A helical minibinder against the DNA polymerase III chi subunit

The target was the chi subunit of DNA polymerase III from Umboniibacter, or possibly one domain of it: MTAVDFYKINDSDPASLSFCALRLACKSWRAGHNTYVHCASEEQAKALLSQLNTLSPHSLVPGYVGPYQAQSTAIAFGFDESHAPVAAAEIMIQVSSNLSKCFSRFARLLELTNTNEEYASAKREAWKFYKSRGYPLRYHEI

The starting design was a 65-residue minibinder: PSYAEVLSMFKAFFRIAKKDRDMLKEVAEQAKSYISRNPNMSPKFRKRFKEVLKQIEKEIKANER

A model of the two together, with the target as the first chain:
């Protein structure tokens, strides 16, 4: 059963999502986990990849935009439900405000929230959904 | 991305990381790496990046336990 971890960022700027998503993704990747980042749009996915490459071009933390590739160890930045793994997977980082159906294929779901009112409201609805379905929930402030 | 865009990104990451010494250290190392990898940036941009790095390093020192 998917374990859900919420990470609250005490900041309303979209850059706070970028900072935390990349930090979590890199940590997950360095720990040896296949990592999938679900973005709200192609634009967001491309921006996150560009920022990853800017921060760590020599770090050997590789990424790509598009459909998850089971044969790759690189971080996948998807922006459509069809981009997600079709089989059991390890780590999903949810940057989109939408509830994704694909989360249940992952051992762990990392949900981001911040203090932007519209985004935080959507994430409170996601929390209620996971709680009502009996998923294990943990909450972290960062 | 332009130097101005990357500078804006480091300023934002610094602001977000400000209360966490480990996050500040990570941002500082990323900024140092970026400066080193871009030897051809203009003196004005190099100074601006170094000023941001100095501010991050000051904040790391202020957060010593």
């Amino acid at each position: 059963m998917t374990a859900v971890d919420f990470y609250k960022i005490n900041d309303s700027d979209p850059a706070s999502l970028s900072f935390c998503a990349l930090r979590l993704a890199c940590k997950s990747w360095r720990a040896g986990h296949n990592t999938y980042v679900h973005c709200a749009s192609e634009e967001q996915a491309k921006a996150l990849l560009s920022q990853l490459n800017t921060l760590s071009p020599h770090s050997l933390v590789p990424g790509y935009v598009g459909p998850y590739q089971a044969q790759s160890t690189a971080i996948a930045f998807g922006f459509d439900e069809s981009h997600a793994p079709v089989a059991a997977a390890e780590i999903m980082i949810q940057v989109s405000s939408n509830l994704s159906k694909c989360f249940s294929r992952f051992a762990r779901l990392l949900e981001l929230t911040n203090t932007n009112e519209e985004y935080a409201s959507a994430k409170r609805e996601a929390w209620k959904f996971y709680k009502s379905r009996g998923y294990p929930l943990r909450y972290h402030e960062i | 991305p332009s130097y101005a865009e990357v500078l804006s990104m480091f300023k934002a990451f610094f602001r977000i990381a400000k209360k966490d010494r480990d996050m500040l250290k990570e941002v500082a190392e990323q900024a140092k790496s970026y400066i080193s990898r871009n030897p051809n940036m203009s003196p004005k941009f190099r100074k601006r990046f170094k000023e941001v790095l100095k501010q991050i390093e000051k904040e790391i020192k202020a957060n010593e336990r």

The site ran across the target's helical residues A15, S16, F19, R23, Q51, T54, L55 and P57, with D11, D13 and I142 in nearby loops. The binder's first helix brought V6, M9, F10, F13, R15, I16 and A17 to this surface, and its second brought M23, E26, V27, Q30, Y34 and R37. All structures and binding effects described here were computed, and none was measured. Each step was made on the running best and compared with it.

Step 1. Our model estimated that M9->L diminished binding. In the first helix, methionine had lain against the target's Q51, T54 and L55. Leucine kept Q51 and L55 but missed T54, perhaps because its shorter, branched side chain covered less of that patch. The starting design remained the running best.

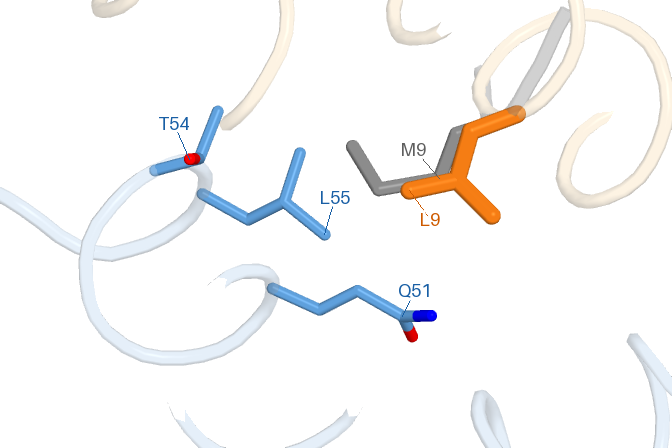
M9->L beside the target's Q51, T54 and L55, with the old side chain gray, the new one orange and target residues blue. Here and below, any dashes link polar atoms that lie close in one sampled model; some don't hold up in repeat predictions, and the text doesn't count them.

Step 2. P1->Q, F13->I and M23->T together were predicted to bind far more loosely, and were dropped. The terminal proline had only grazed the target, whereas F13 had rested on the target's F19 and L55, and M23 on its F19, R23 and I142. The variant could not be placed reliably. Shrinking both hydrophobic side chains was a plausible cause, but no single change could be blamed.

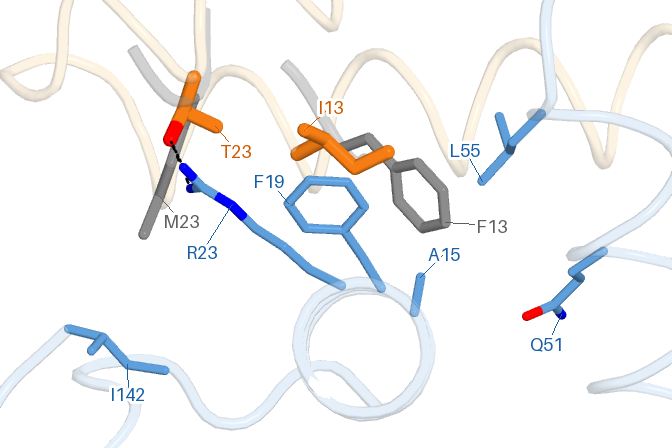
M23->T and F13->I near the target's A15, F19, R23, Q51, L55 and I142.

Step 3. The F13->V variant bound worse in the prediction and was set aside. Phenylalanine had spanned the target's F19 and L55, while valine reached only F19. The binder's I16 also traded the target's A15 and F19 for I9 and D11, suggesting that the helix settled differently without the ring.

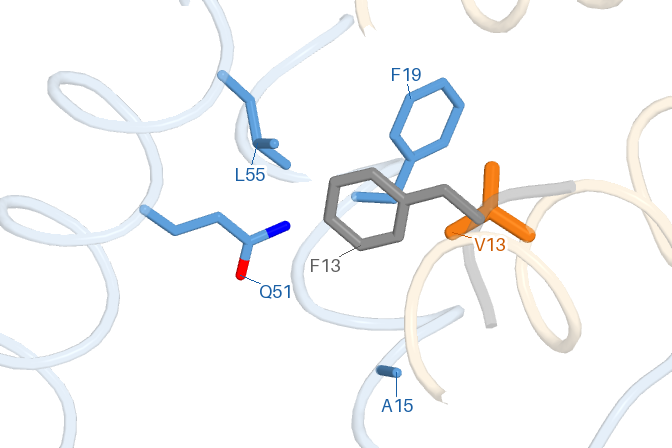
F13->V with the target's A15, F19, Q51 and L55.

Step 4. With E26->D, the target was expected to be held more weakly, so glutamate stayed. From the second helix it had both formed a salt bridge with the target's R23 and packed against it. Aspartate kept the bridge but lost the packing, so the extra methylene seemed to contribute alongside the charge.

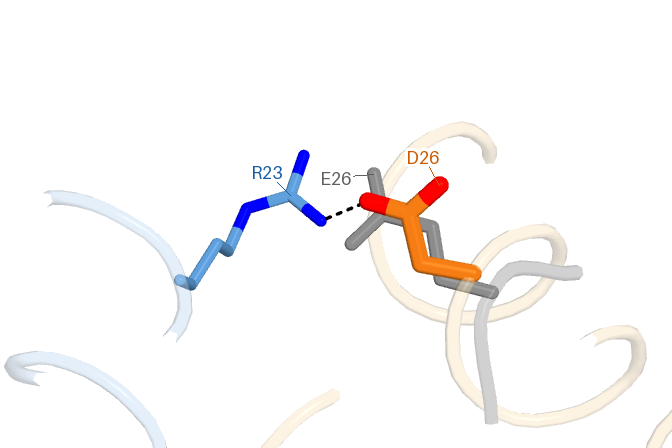
E26->D opposite the target's R23.

Step 5. The model estimated that M9->F greatly diminished binding, and it was not kept. Methionine's flexible chain had fitted along the target's Q51, T54 and L55, but the phenylalanine variant had no dependable pose. That left no new contacts to explain the result, and no basis for a general rule about rings here.

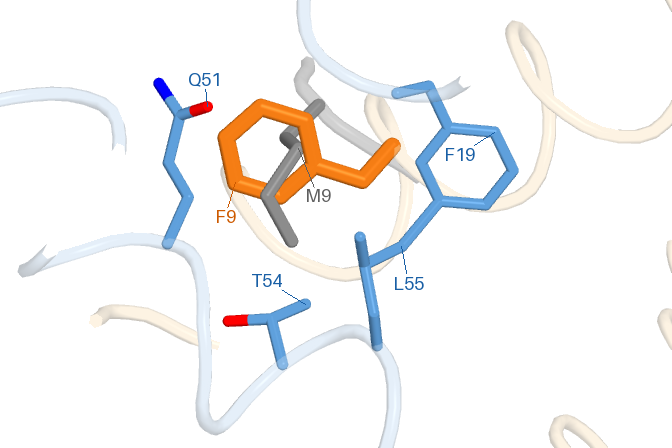
M9->F near the target's F19, Q51, T54 and L55.

Step 6. F13->K came out as probably far looser than the running best and was discarded. The aromatic contact with the target's F19 and L55 gave way to an uncertain placement. A charged amine would likely be costly to bury between those hydrophobic residues.

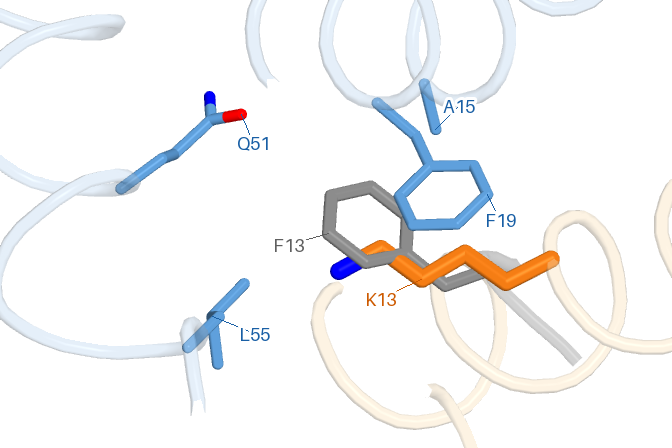
F13->K among the target's A15, F19, Q51 and L55.

Step 7. The R15->E variant was predicted to bind much worse, and arginine was retained. It had formed salt bridges from the first helix to the target's loop residues D11 and D13. No reliable complex emerged with glutamate, which presumably replaced that attraction with repulsion.

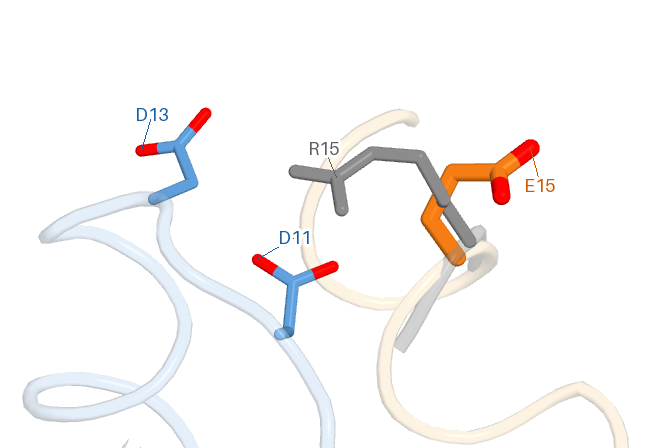
R15->E near the target's D11 and D13, with the variant laid onto the earlier design's pose.

Step 8. With A12->V, the target was expected to be held more tightly, and this became the running best. Alanine, in the first helix, had just brushed the target's A15, whereas valine packed against its D13, A15 and S16. The added methyl groups apparently filled spare room. Nearby, the binder's F13 gained contact with the target's A15, although the binder's R15 lost its bridge to D13.

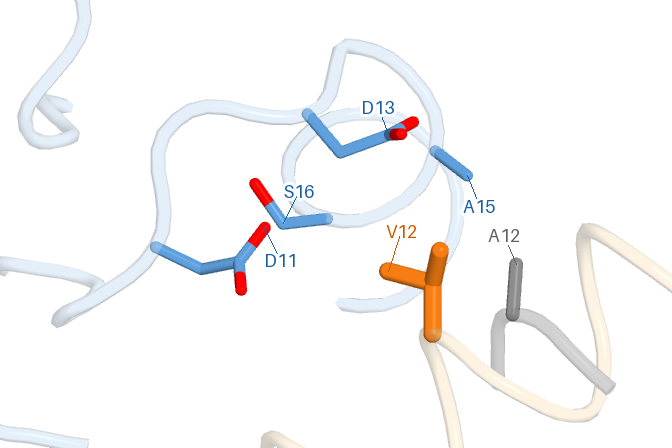
A12->V beside the target's D11, D13, A15 and S16.

Step 9. Our model estimated that M23->W sharply diminished binding, so methionine stayed. It had been touching the target's R23 and I142, and tryptophan added F19 and C20. However, the binder's F13 lost the target's A15, and E26 stopped packing against R23. The bulky indole may have gained its contacts by displacing its neighbors.

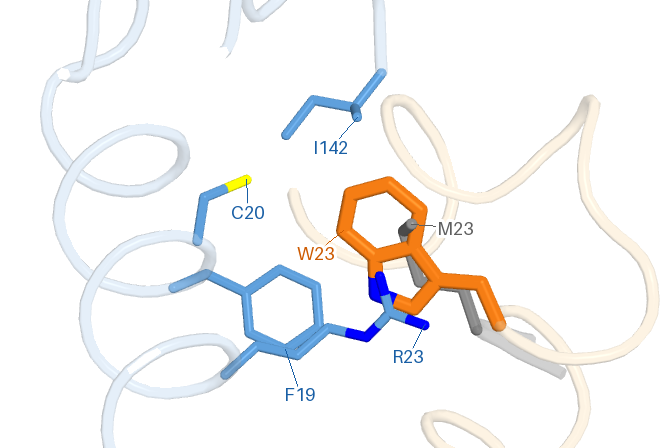
M23->W with the target's F19, C20, R23 and I142.

Step 10. Q30->M was probably tighter than the running best, according to the model, and was carried forward. In the second helix, glutamine had been touching the target's P57, and methionine reached both P57 and L55. A nonpolar chain likely suited these residues better than an amide did. The binder's Y34 moved from L55 to T54, and its I16 picked up the target's I9.

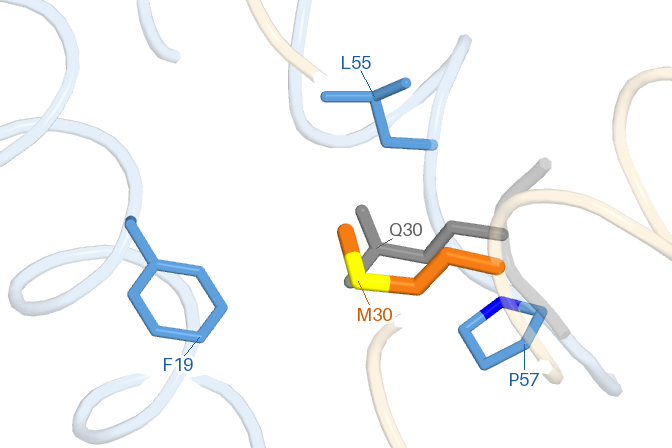
Q30->M near the target's F19, L55 and P57.

Step 11. The P1->M variant was predicted to bind about the same, and proline was kept. Proline had been resting on the target's T54, and methionine added Q51. A contact at the end of the chain may have been too mobile to count for much.

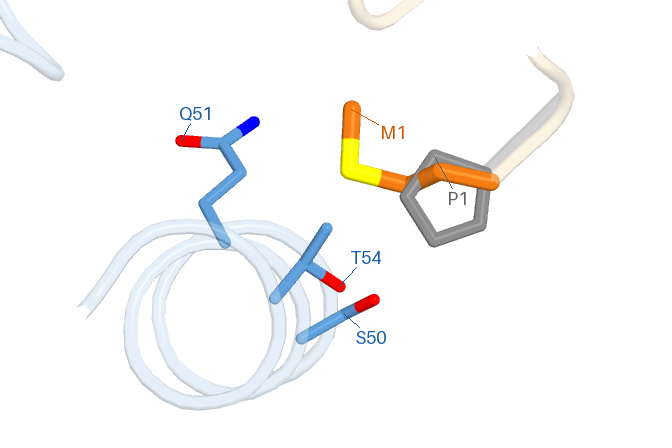
P1->M beside the target's S50, Q51 and T54.

Step 12. With Y34->N, the modelled hold on the target was weaker, and the change was dropped. Tyrosine had packed from the second helix onto the target's T54, while asparagine only skimmed T54 and L55. The small amide probably could not replace the ring's reach and surface.

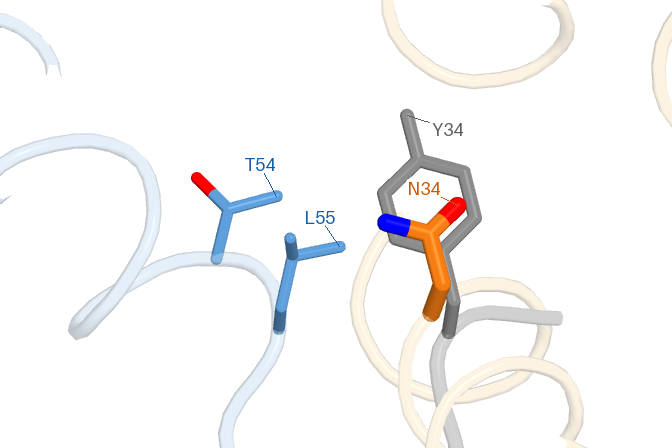
Y34->N near the target's T54 and L55.

Step 13. The model estimated that R15->L greatly diminished binding, so arginine again stayed. Its salt bridge to the target's D11 could not be made by leucine, and the variant found no settled position. Since a neutral side chain fared badly too, the acidic loop seemed to need a positive partner.

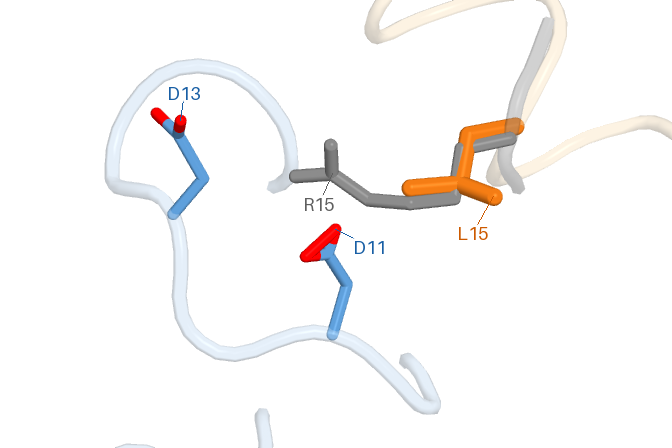
R15->L facing the target's D11 and D13.

Step 14. F13->L, R15->K and M30->Q together were predicted to be far looser than the running best and were not adopted. Leucine kept the target's F19 but lost A15 and L55, lysine preserved the bridge to D11, and glutamine kept L55 but lost P57. The binder's I16 also came off the target's I9 and D11. Thinner packing was a likely cause, though the effect of lysine could not be separated out.

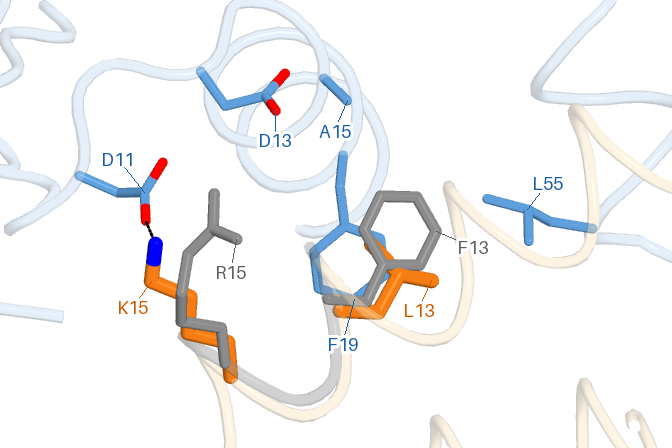
F13->L and R15->K with the target's D11, D13, A15, F19 and L55.

Step 15. The variant combining P1->A, M9->W and I16->V bound better in the prediction and became the running best. Alanine gave up proline's contact with the target's T54, while tryptophan covered T54 as well as the Q51 and L55 that methionine had been touching. Valine kept isoleucine's contacts with the target's I9, D11, S16 and F19. The binder's R15 regained its bridge to D13, although M30 and S33 left P57 and E26 lost its packing on R23. No change could be credited alone, and the contacts did not explain why tryptophan was accommodated where phenylalanine had fared so poorly.

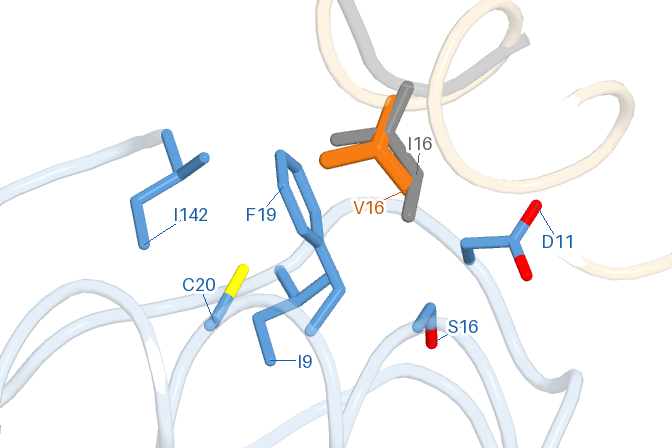
I16->V among the target's I9, D11, S16, F19, C20 and I142.

Step 16. With F10->Y, the target was expected to be held more weakly, so phenylalanine remained. Both rings packed from the first helix onto the target's L55, and the binder's S33 even regained P57. The contacts offered no explanation, though the hydroxyl may have been awkward in a nonpolar setting.

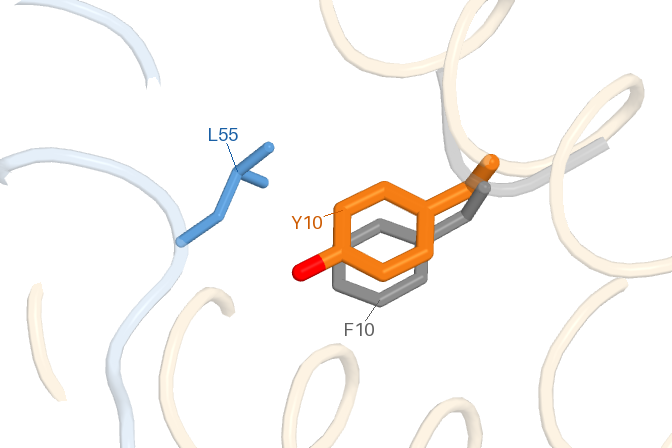
F10->Y against the target's L55.

Step 17. Our model estimated that E26->R greatly diminished binding, and it was discarded. Glutamate had paired with the target's R23, whereas arginine bridged to D11 and D13 in a shifted pose. The binder's R15 lost D13, and its M30 lost L55. Repulsion from R23 and attraction to the acidic loop may together have pulled the binder out of register.

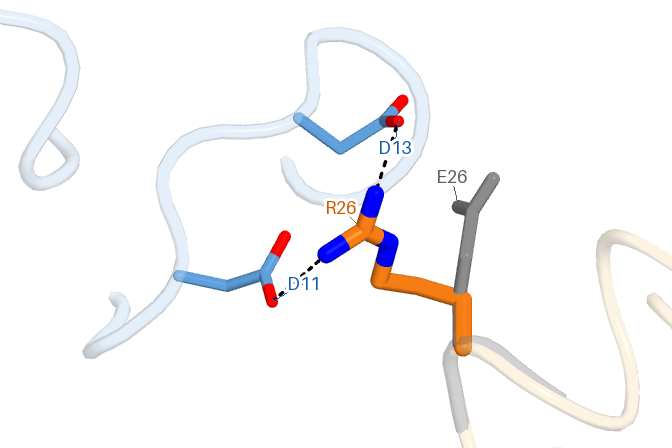
E26->R near the target's D11 and D13, with the old binder laid onto the new pose.

Step 18. S33->A was probably indistinguishable from the running best in predicted binding, and serine stayed. In the second helix it had made no consistent contact, while alanine touched the target's P57. So small a contact at the rim apparently added little.

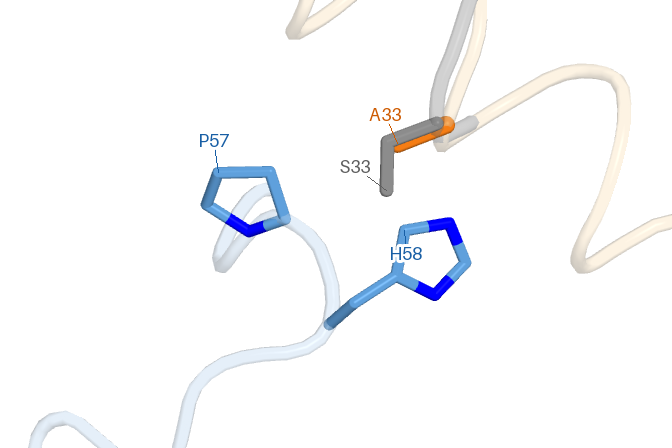
S33->A near the target's P57 and H58.

Step 19. The M30->Y variant was predicted to bind about the same and was not carried forward. Methionine had been touching the target's F19 and L55, and tyrosine kept only L55. The binder's E26 regained its packing on R23, while W9 lost L55 and V16 lost the target's I9 and F19. The contacts did not clearly account for the tie, but the position evidently had room for a ring.

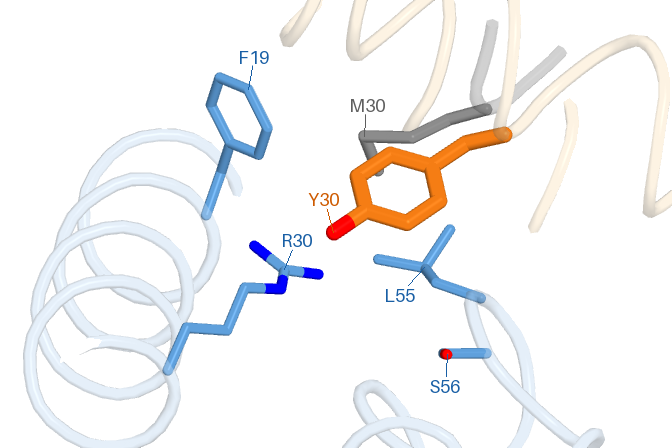
M30->Y with the target's F19, R30, L55 and S56.

The best design overall came from step 15 and carried P1->A, M9->W, A12->V, I16->V and Q30->M. It was predicted to bind far better than the start, with a confidently modelled interface.

Its sequence was: ASYAEVLSWFKVFFRVAKKDRDMLKEVAEMAKSYISRNPNMSPKFRKRFKEVLKQIEKEIKANER

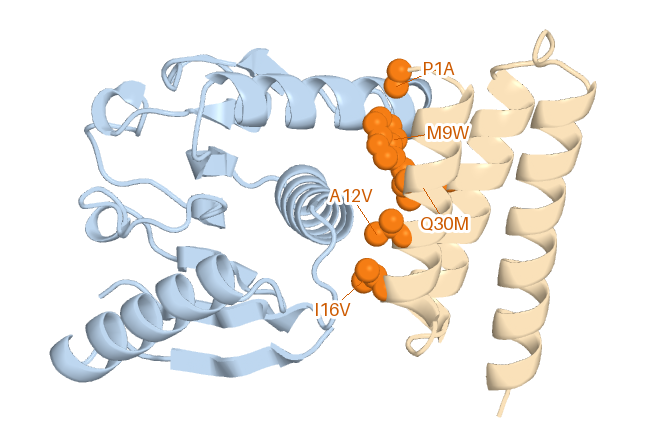
The final complex, with the target pale blue, the binder pale orange and side chains that differ from the start shown as orange spheres.

The predictions favored a hydrophobic core over the target's F19 and L55. On the binder, that meant phenylalanine at 13 to span both, phenylalanine at 10 against L55, and methionine at 30, where tyrosine did about as well. Methionine at 23 and valine at 27 completed the cover of F19. Valine at 12 fitted against the target's D13, A15 and S16, while valine at 16 and tryptophan at 9 were supported only as part of a combination. Tyrosine at 34 was preferred to asparagine, and the binder's R37 hydrogen-bonded to the backbone of the target's T54, though it was never varied.

Around that core, the predictions favored matched charges: arginine at binder position 15 for the target's D11 and D13, and glutamate at 26 for its R23. They argued against reversing either charge, removing the charge at 15, shortening 26, placing a small or charged residue at 13, or using leucine or phenylalanine at 9, tyrosine at 10 or tryptophan at 23. Extra contacts from positions 1 and 33 brought no clear predicted gain.